# Interface edits in a minibinder against a CdiI immunity protein

The target was a CdiI immunity protein domain-containing protein from Gammaproteobacteria.

Target sequence: MKNDEKVVSAIFEELFFDNLPRYKNLLSGNLSVGSDAYSKASCVISNLGNEERDAIFSFLKLVIADTASVIFGTVDGSHFPNGIIEDFKLMYGTDEIQGCLQDYFIAQAEAAGTYK

Starting binder sequence: MEELKKDLEKLMEEVSSLNDADDTSANARKADYAFVPVKHKFRGYKELRKDPEIRETYEKLNKYSVRSAFFDKDLVYDYAKRLYELLSQ

Co-folded model of the target and the binder:
């Protein structure tokens, strides 16, 4: 596996197989006593049935994927947020890995059913 | 430059053939796939991103092709056509 694919795969797994299930568990099982974003979301979600919760978390997958795609595209030099037109170089050790990060991410997300 | 314009024509053809009855997510993925050659060739012509009108048109095309929450096949077509026209001047 090439280094750009390896880095993207590791990030994808962290976002969707580590972080997202953690958020699901935090929001589904425990009420926080504070007024922070987690406490507010847990309160709202606690009033929903299982199908409604699943729909929300499916949508969160889309939000996470689109967010990561913007970052990867910017570093790749294929997306130019307002005024950001110079090239980036991303080094993994001595290996330059930018260029196709967004492509590998989107392909992996599609294969995992993230966009469904 | 001729290859980039051909890729834009293929993207326009692809989104024109999409069936509105098909799943929106599947259609968005087809448009994104057709956009891949466009973004890589655009990246290779560094002078293009320095022209604000070309860059803005490309960025709209990128937004509606890549970001699943923004997918709109008609906007993909319109911005691909506009970019093609700008590159033909």
């Amino acid at each position: 596996m090439k280094n750009d694919e390896k880095v993207v795969s590791a990030i994808f797994e962290e976002l969707f197989f580590d972080n997202l299930p953690r958020y699901k568990n935090l929001l589904s099982g425990n009420l926080s006593v504070g007024s922070d974003a987690y406490s507010k979301a847990s309160c709202v979600i606690s009033n929903l049935g299982n199908e409604e919760r699943d729909a929300i978390f499916s949508f969160l997958k889309l939000v996470i994927a689109d967010t990561a795609s913007v970052i990867f595209g910017t570093v790749d030099g294929s997306h130019f947020p307002n005024g950001i037109i110079e090239d980036f170089k991303l080094m993994y050790g001595t290996d330059e890995i930018q260029g196709c990060l967004q492509d590998y991410f989107i392909a992996q997300a599609e294969a995992a059913g993230t966009y469904k | 430059m001729e290859e980039l314009k051909k890729d834009l024509e293929k993207l326009m053809e692809e989104v024109s053939s999409l069936n509105d009855a098909d799943d929106t997510s599947a259609n968005a993925r087809k448009a994104d796939y057709a956009f891949v050659p466009v973004k890589h060739k655009f990246r290779g012509y560094k002078e293009l991103r320095k022209d604000p009108e070309i860059r803005e048109t490309y960025e709209k095309l990128n937004k509606y092709s890549v970001r699943s929450a923004f997918f709109d096949k008609d906007l993909v077509y319109d911005y691909a056509k506009r970019l093609y026209e700008l590159l033909s001047q």

All structures and binding effects described here were computed rather than measured.

## Binder helix 2, helix 4 and the following loop

In trial 1, the R43Y/R67N variant's predicted binding fell far below that of the starting design, which remained the running best. Binder R43, in helix 2, had hydrogen-bonded to the backbone of target D76 and rested against G77. Binder R67, in the loop after helix 4, had contacted target V70 and H79. With both long, positive side chains replaced, the binder could not be placed reliably, and the effects of the two edits could not be separated.

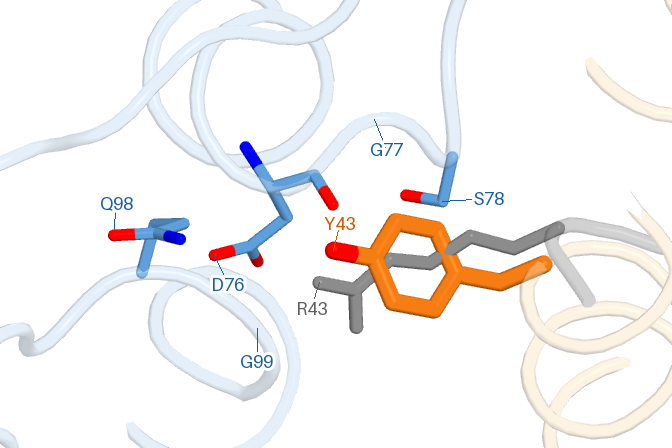
R43Y, with the old side chain in gray, the new one in orange, and target residues including D76, G77 and G99 in blue. The close-ups each come from a single predicted structure, whose polar contacts are dashed; the discussion ignores those that don't recur across predictions.

In trial 2, the computed consequence of V66T was weakened binding, and the edit was dropped. Binder V66, in helix 4, had only grazed target S69, Q102 and I106, and threonine made no persistent contact. The neighboring binder residues R67, S68 and A69 lost contacts with target V70, Y115 and D66, respectively, suggesting that valine helped position the loop.

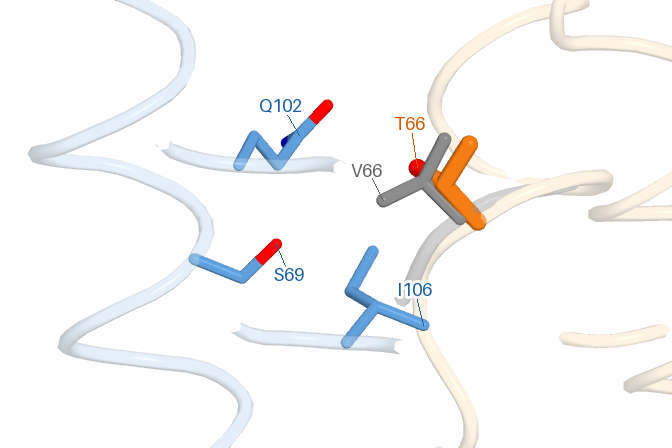
V66T with target S69, Q102 and I106.

When R43E was introduced in trial 3, much looser binding was predicted, so arginine stayed. No dependable binding mode emerged. A charged glutamate cannot donate the hydrogen bond that binder R43 had made to the target D76 backbone, and its shorter side chain may also have missed target G77.

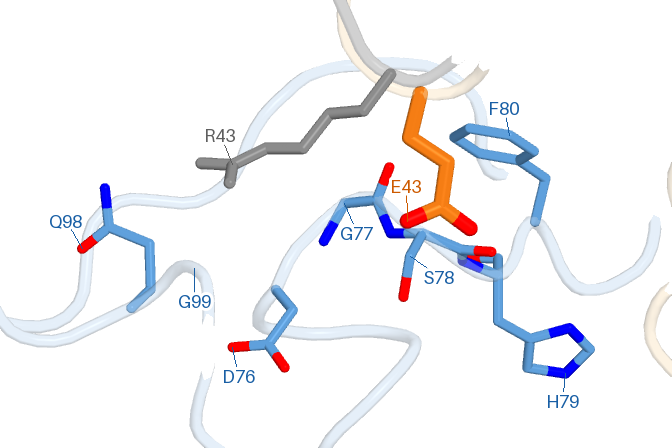
R43E superimposed on the earlier design's pose, with target residues including D76, G77, S78 and G99.

## Binder contacts around target F80 and D103

In trial 4, the H40Y/R49L variant was predicted to underperform the running best by a wide margin and was set aside. Binder H40, in helix 2, had hydrogen-bonded to target D103. Binder R49, in helix 3, had lain against target F80 and I85, hydrogen-bonded to the I85 backbone and formed a salt bridge with D87. Leucine could offer only the nonpolar part of that role, but the variant's placement was uncertain and neither edit was isolated.

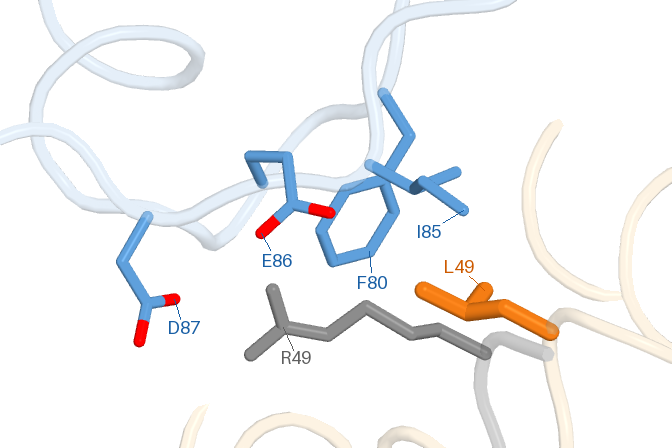
R49L with target F80, I85, E86 and D87.

In trial 5, R49K/N62D greatly weakened modelled binding, and neither edit was kept. The complex had no well-defined arrangement. Lysine preserved the charge facing target D87 but lacked arginine's reach and flat, hydrogen-bonding tip. In helix 4, aspartate removed the amide with which binder N62 had probably bonded to the target S78 backbone. Either loss could have mattered.

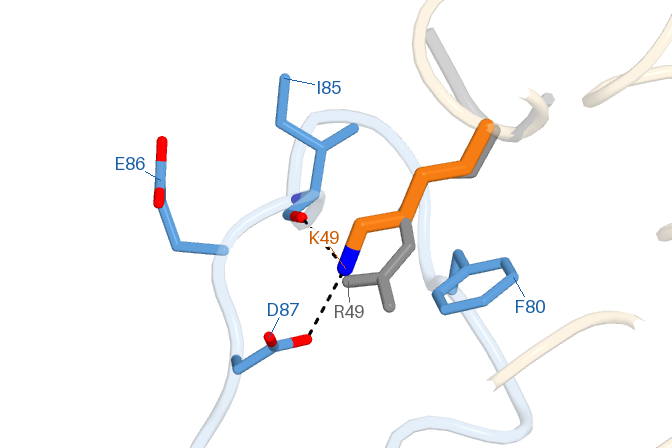
R49K with target F80, I85, E86 and D87.

With K39A/E59I in trial 6, binding was expected to be far looser, leaving the running best unchanged. Binder K39, in helix 2, had touched target S78, hydrogen-bonded to Q102 and formed a salt bridge with D103. Binder E59, in helix 4, had rested on target H79 and F80 and hydrogen-bonded to both, the latter through its backbone. Neither nonpolar replacement could supply those bonds, and no reliable complex was obtained.

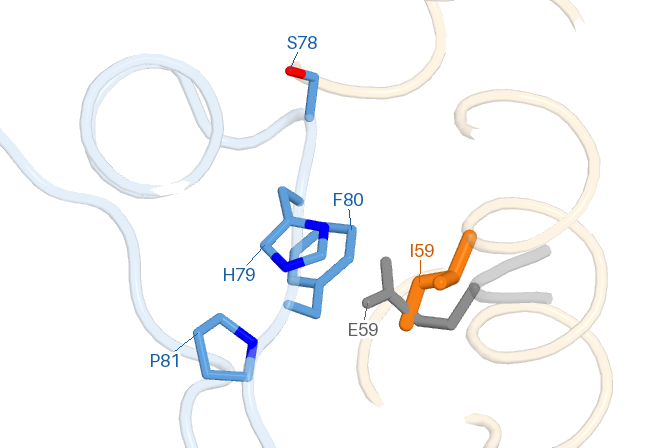
E59I with target S78, H79, F80 and P81.

In trial 7, the K39T variant trailed the running best badly in predicted binding and was discarded. Its position on the target was unresolved. Threonine, short and neutral, probably could not reach target Q102 and could not replace the salt bridge to D103, so polarity alone appeared insufficient here.

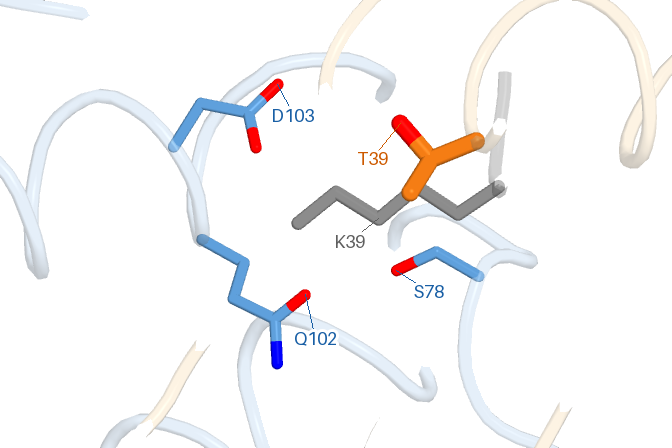
K39T with target S78, Q102 and D103.

In trial 8, the modelled consequence of E59H/R67Q was weakened binding, and the pair was not retained. Binder H59 kept the hydrogen bond to the target F80 backbone but lost the packing there, while binder Q67 still met target V70. Both gave up target H79, which binder N62 engaged instead. Binder R29, R55 and S68 also lost contacts, so the cost may have been spread across the interface.

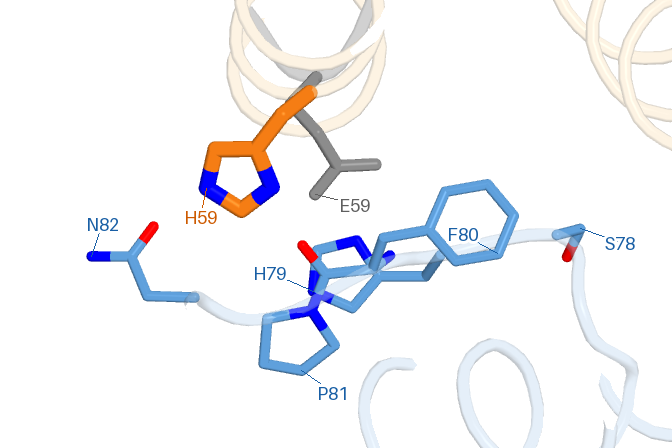
E59H with target residues including H79, F80 and P81.

## The binder loop facing target L62 and D66

Introducing V36L/S68T in trial 9 gave looser predicted binding, and both edits were dropped. Binder position 36, in helix 2, only brushed target D103 with either side chain. In the loop, binder T68 kept its backbone hydrogen bond to target D66 but lost serine's side-chain bond to that residue and its contact with target Y115. These losses made S68T the likelier cause, although it was not tested alone.

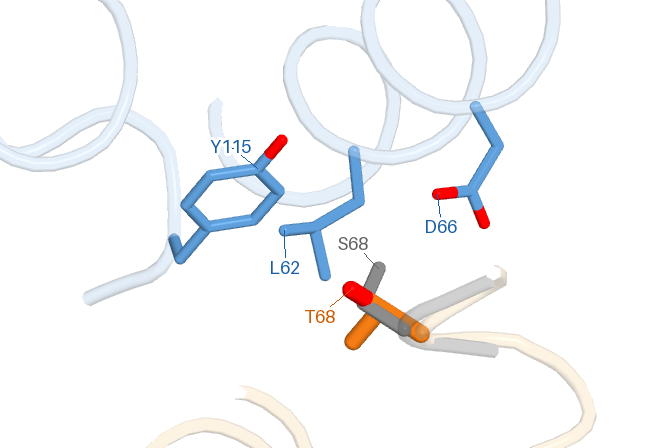
S68T with target L62, D66 and Y115.

In trial 10, the S68K variant outperformed the running best in computed binding and replaced it. Binder K68 also lacked the side-chain bond to target D66, but it kept the backbone bond, lay along target L62 and Y115, and formed a salt bridge with E110. Binder R29 gained its own salt bridge to target E110 while leaving Y115. Lysine's long carbon chain and charged tip plausibly supplied compensation that threonine could not.

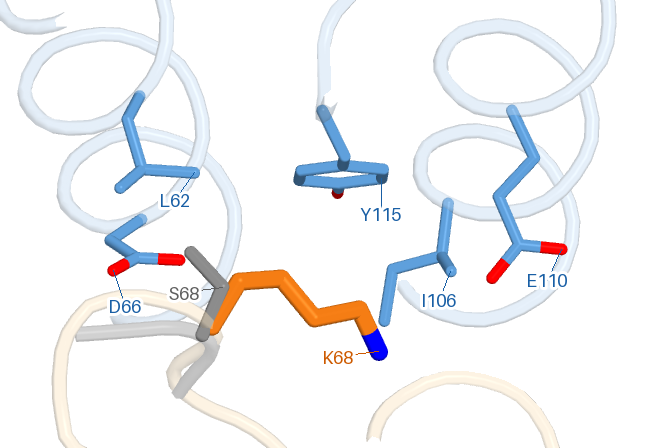
S68K with target L62, D66, I106, E110 and Y115.

In trial 11, the predicted result of A69K was severely weakened binding, so the S68K design stood. Binder A69 had sat against target L62 while its backbone hydrogen-bonded to target D66. The variant found no convincing placement, perhaps because a long, charged side chain did not fit where a methyl group had met a nonpolar surface.

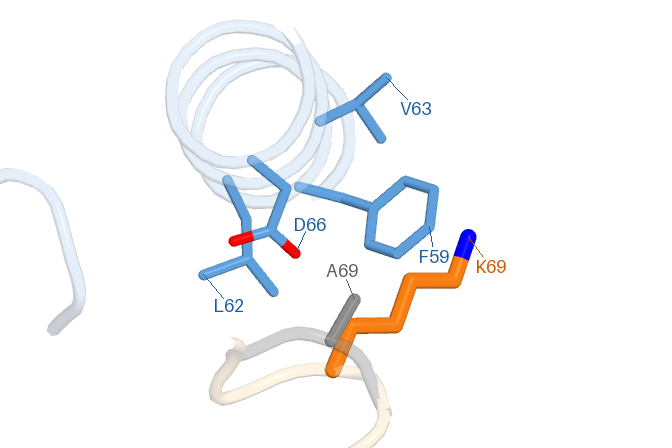
A69K superimposed on the earlier design's pose, with target F59, L62, V63 and D66.

When E59W/A69V was introduced in trial 12, modelled binding became much looser, and the pair was rejected. Binder W59 lost glutamate's hydrogen bond to target H79 and its packing against F80, whereas binder V69 retained alanine's contacts. Despite some gains elsewhere, binder R49, R55 and R67 no longer packed against target I85, F80 and V70, respectively. Added bulk at either position may have shifted the binder.

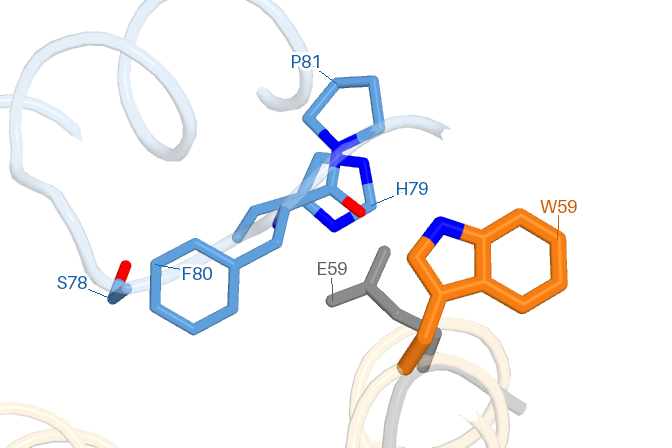
E59W with target S78, H79, F80 and P81.

## The target's D103–E110 helix and surrounding surface

In trial 13, the R29E/H40Y variant surpassed the running best in predicted binding, and both edits were carried forward. Binder Y40 preserved the hydrogen bond to target D103, and binder R43 gained one to the target G99 backbone. In helix 2, binder E29 still touched target E110 but exchanged a salt bridge for a like-charge pairing, and binder D32 now lay near the similarly acidic target D103. The contacts therefore explained the gain poorly. The tolerance of H40Y here suggested that R49L had caused the loss in trial 4.

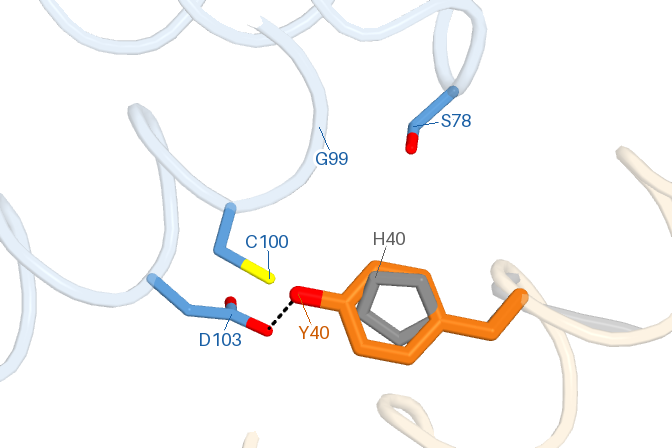
H40Y with target S78, G99, C100 and D103.

In trial 14, the computed consequence of R43H was greatly weakened binding, and arginine was retained. The variant could not be positioned with confidence. Histidine was probably too short to bridge the backbones of target D76 and G99. Together with the glutamate and tyrosine variants, this pointed to a need for arginine's combination of reach and hydrogen-bond donors.

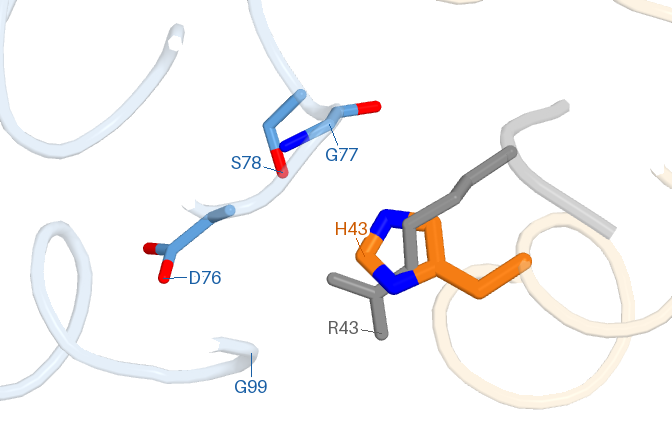
R43H with target D76, G77, S78 and G99.

With R49Y in trial 15, far looser binding was predicted, and the running best stood. Binder Y49 rested on target F80 and hydrogen-bonded to its backbone, but the contacts with target I85 and the salt bridge to D87 disappeared. Binder F42 and R55 also parted from target F80, and R55 from target I85. The ring apparently disturbed a cluster that arginine had supported.

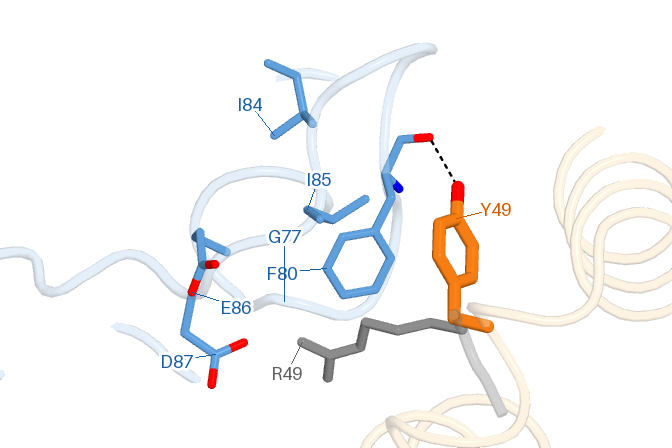
R49Y with target residues including F80, I85 and D87.

In trial 16, the D32Y/R67L variant outperformed the running best in modelled binding and was adopted. Binder D32, in helix 2, had placed a negative charge near target D103 and E110. Tyrosine removed that charge, hydrogen-bonded to target D103 and lay against I106. Nearby, binder Y33 gained a hydrogen bond and packing with target E110, and binder Y40 settled against target D103. Binder L67 lost arginine's bond to target H79 but packed against D66 and V70. Relief of repulsion and added packing were both plausible contributors, though neither edit was tested alone.

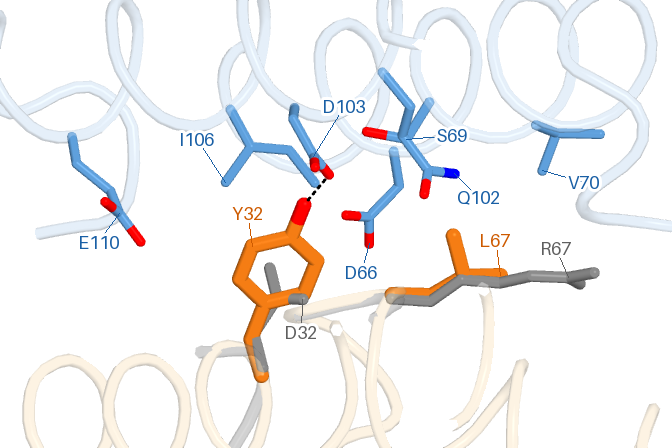
D32Y/R67L with target residues including D66, V70, D103, I106 and E110.

## The whole interface

The overall best design carried R29E/D32Y/H40Y/R67L/S68K. It was predicted to bind far better than the starting design, with a confidently modelled interface.

Final binder sequence: MEELKKDLEKLMEEVSSLNDADDTSANAEKAYYAFVPVKYKFRGYKELRKDPEIRETYEKLNKYSVLKAFFDKDLVYDYAKRLYELLSQ

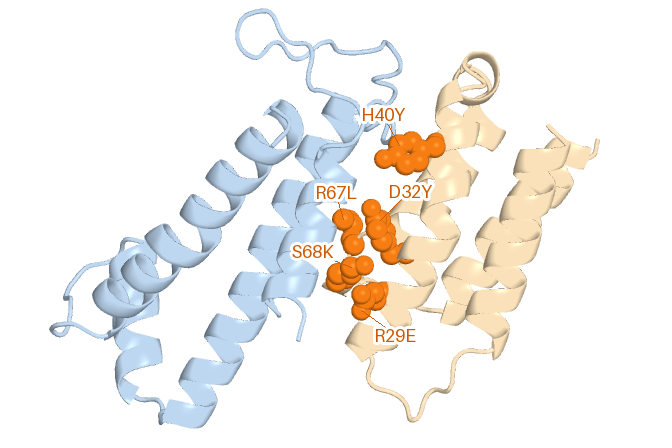
The final complex, with the target in pale blue, the binder in pale orange and the side chains that differ from the start as orange spheres.

Along the target's D76–D87 stretch, the predictions favored arginine at binder positions 43 and 49, the first bonding to target backbone and the second combining packing with a salt bridge to target D87. Binder F42, R55, Y58 and E59 surrounded target F80, and every variant that replaced E59 fared worse, although each carried a second edit.

Opposite target Q102 and D103, the predictions favored lysine at binder position 39. Tyrosines at binder positions 32 and 40, each introduced in a paired edit, offered this acidic surface uncharged hydrogen-bond donors and rings for packing. At the end of helix 4 and in the loop, the preferred binder residues were V66, L67, K68 and a small A69, with the backbones of the last two bonded to target D66.

The predictions argued against replacing binder K39, R43 or R49, against threonine at position 66 and against lysine at position 69. Less directly, they disfavored threonine at binder position 68 and an acidic residue at position 32, although glutamate was tolerated at position 29.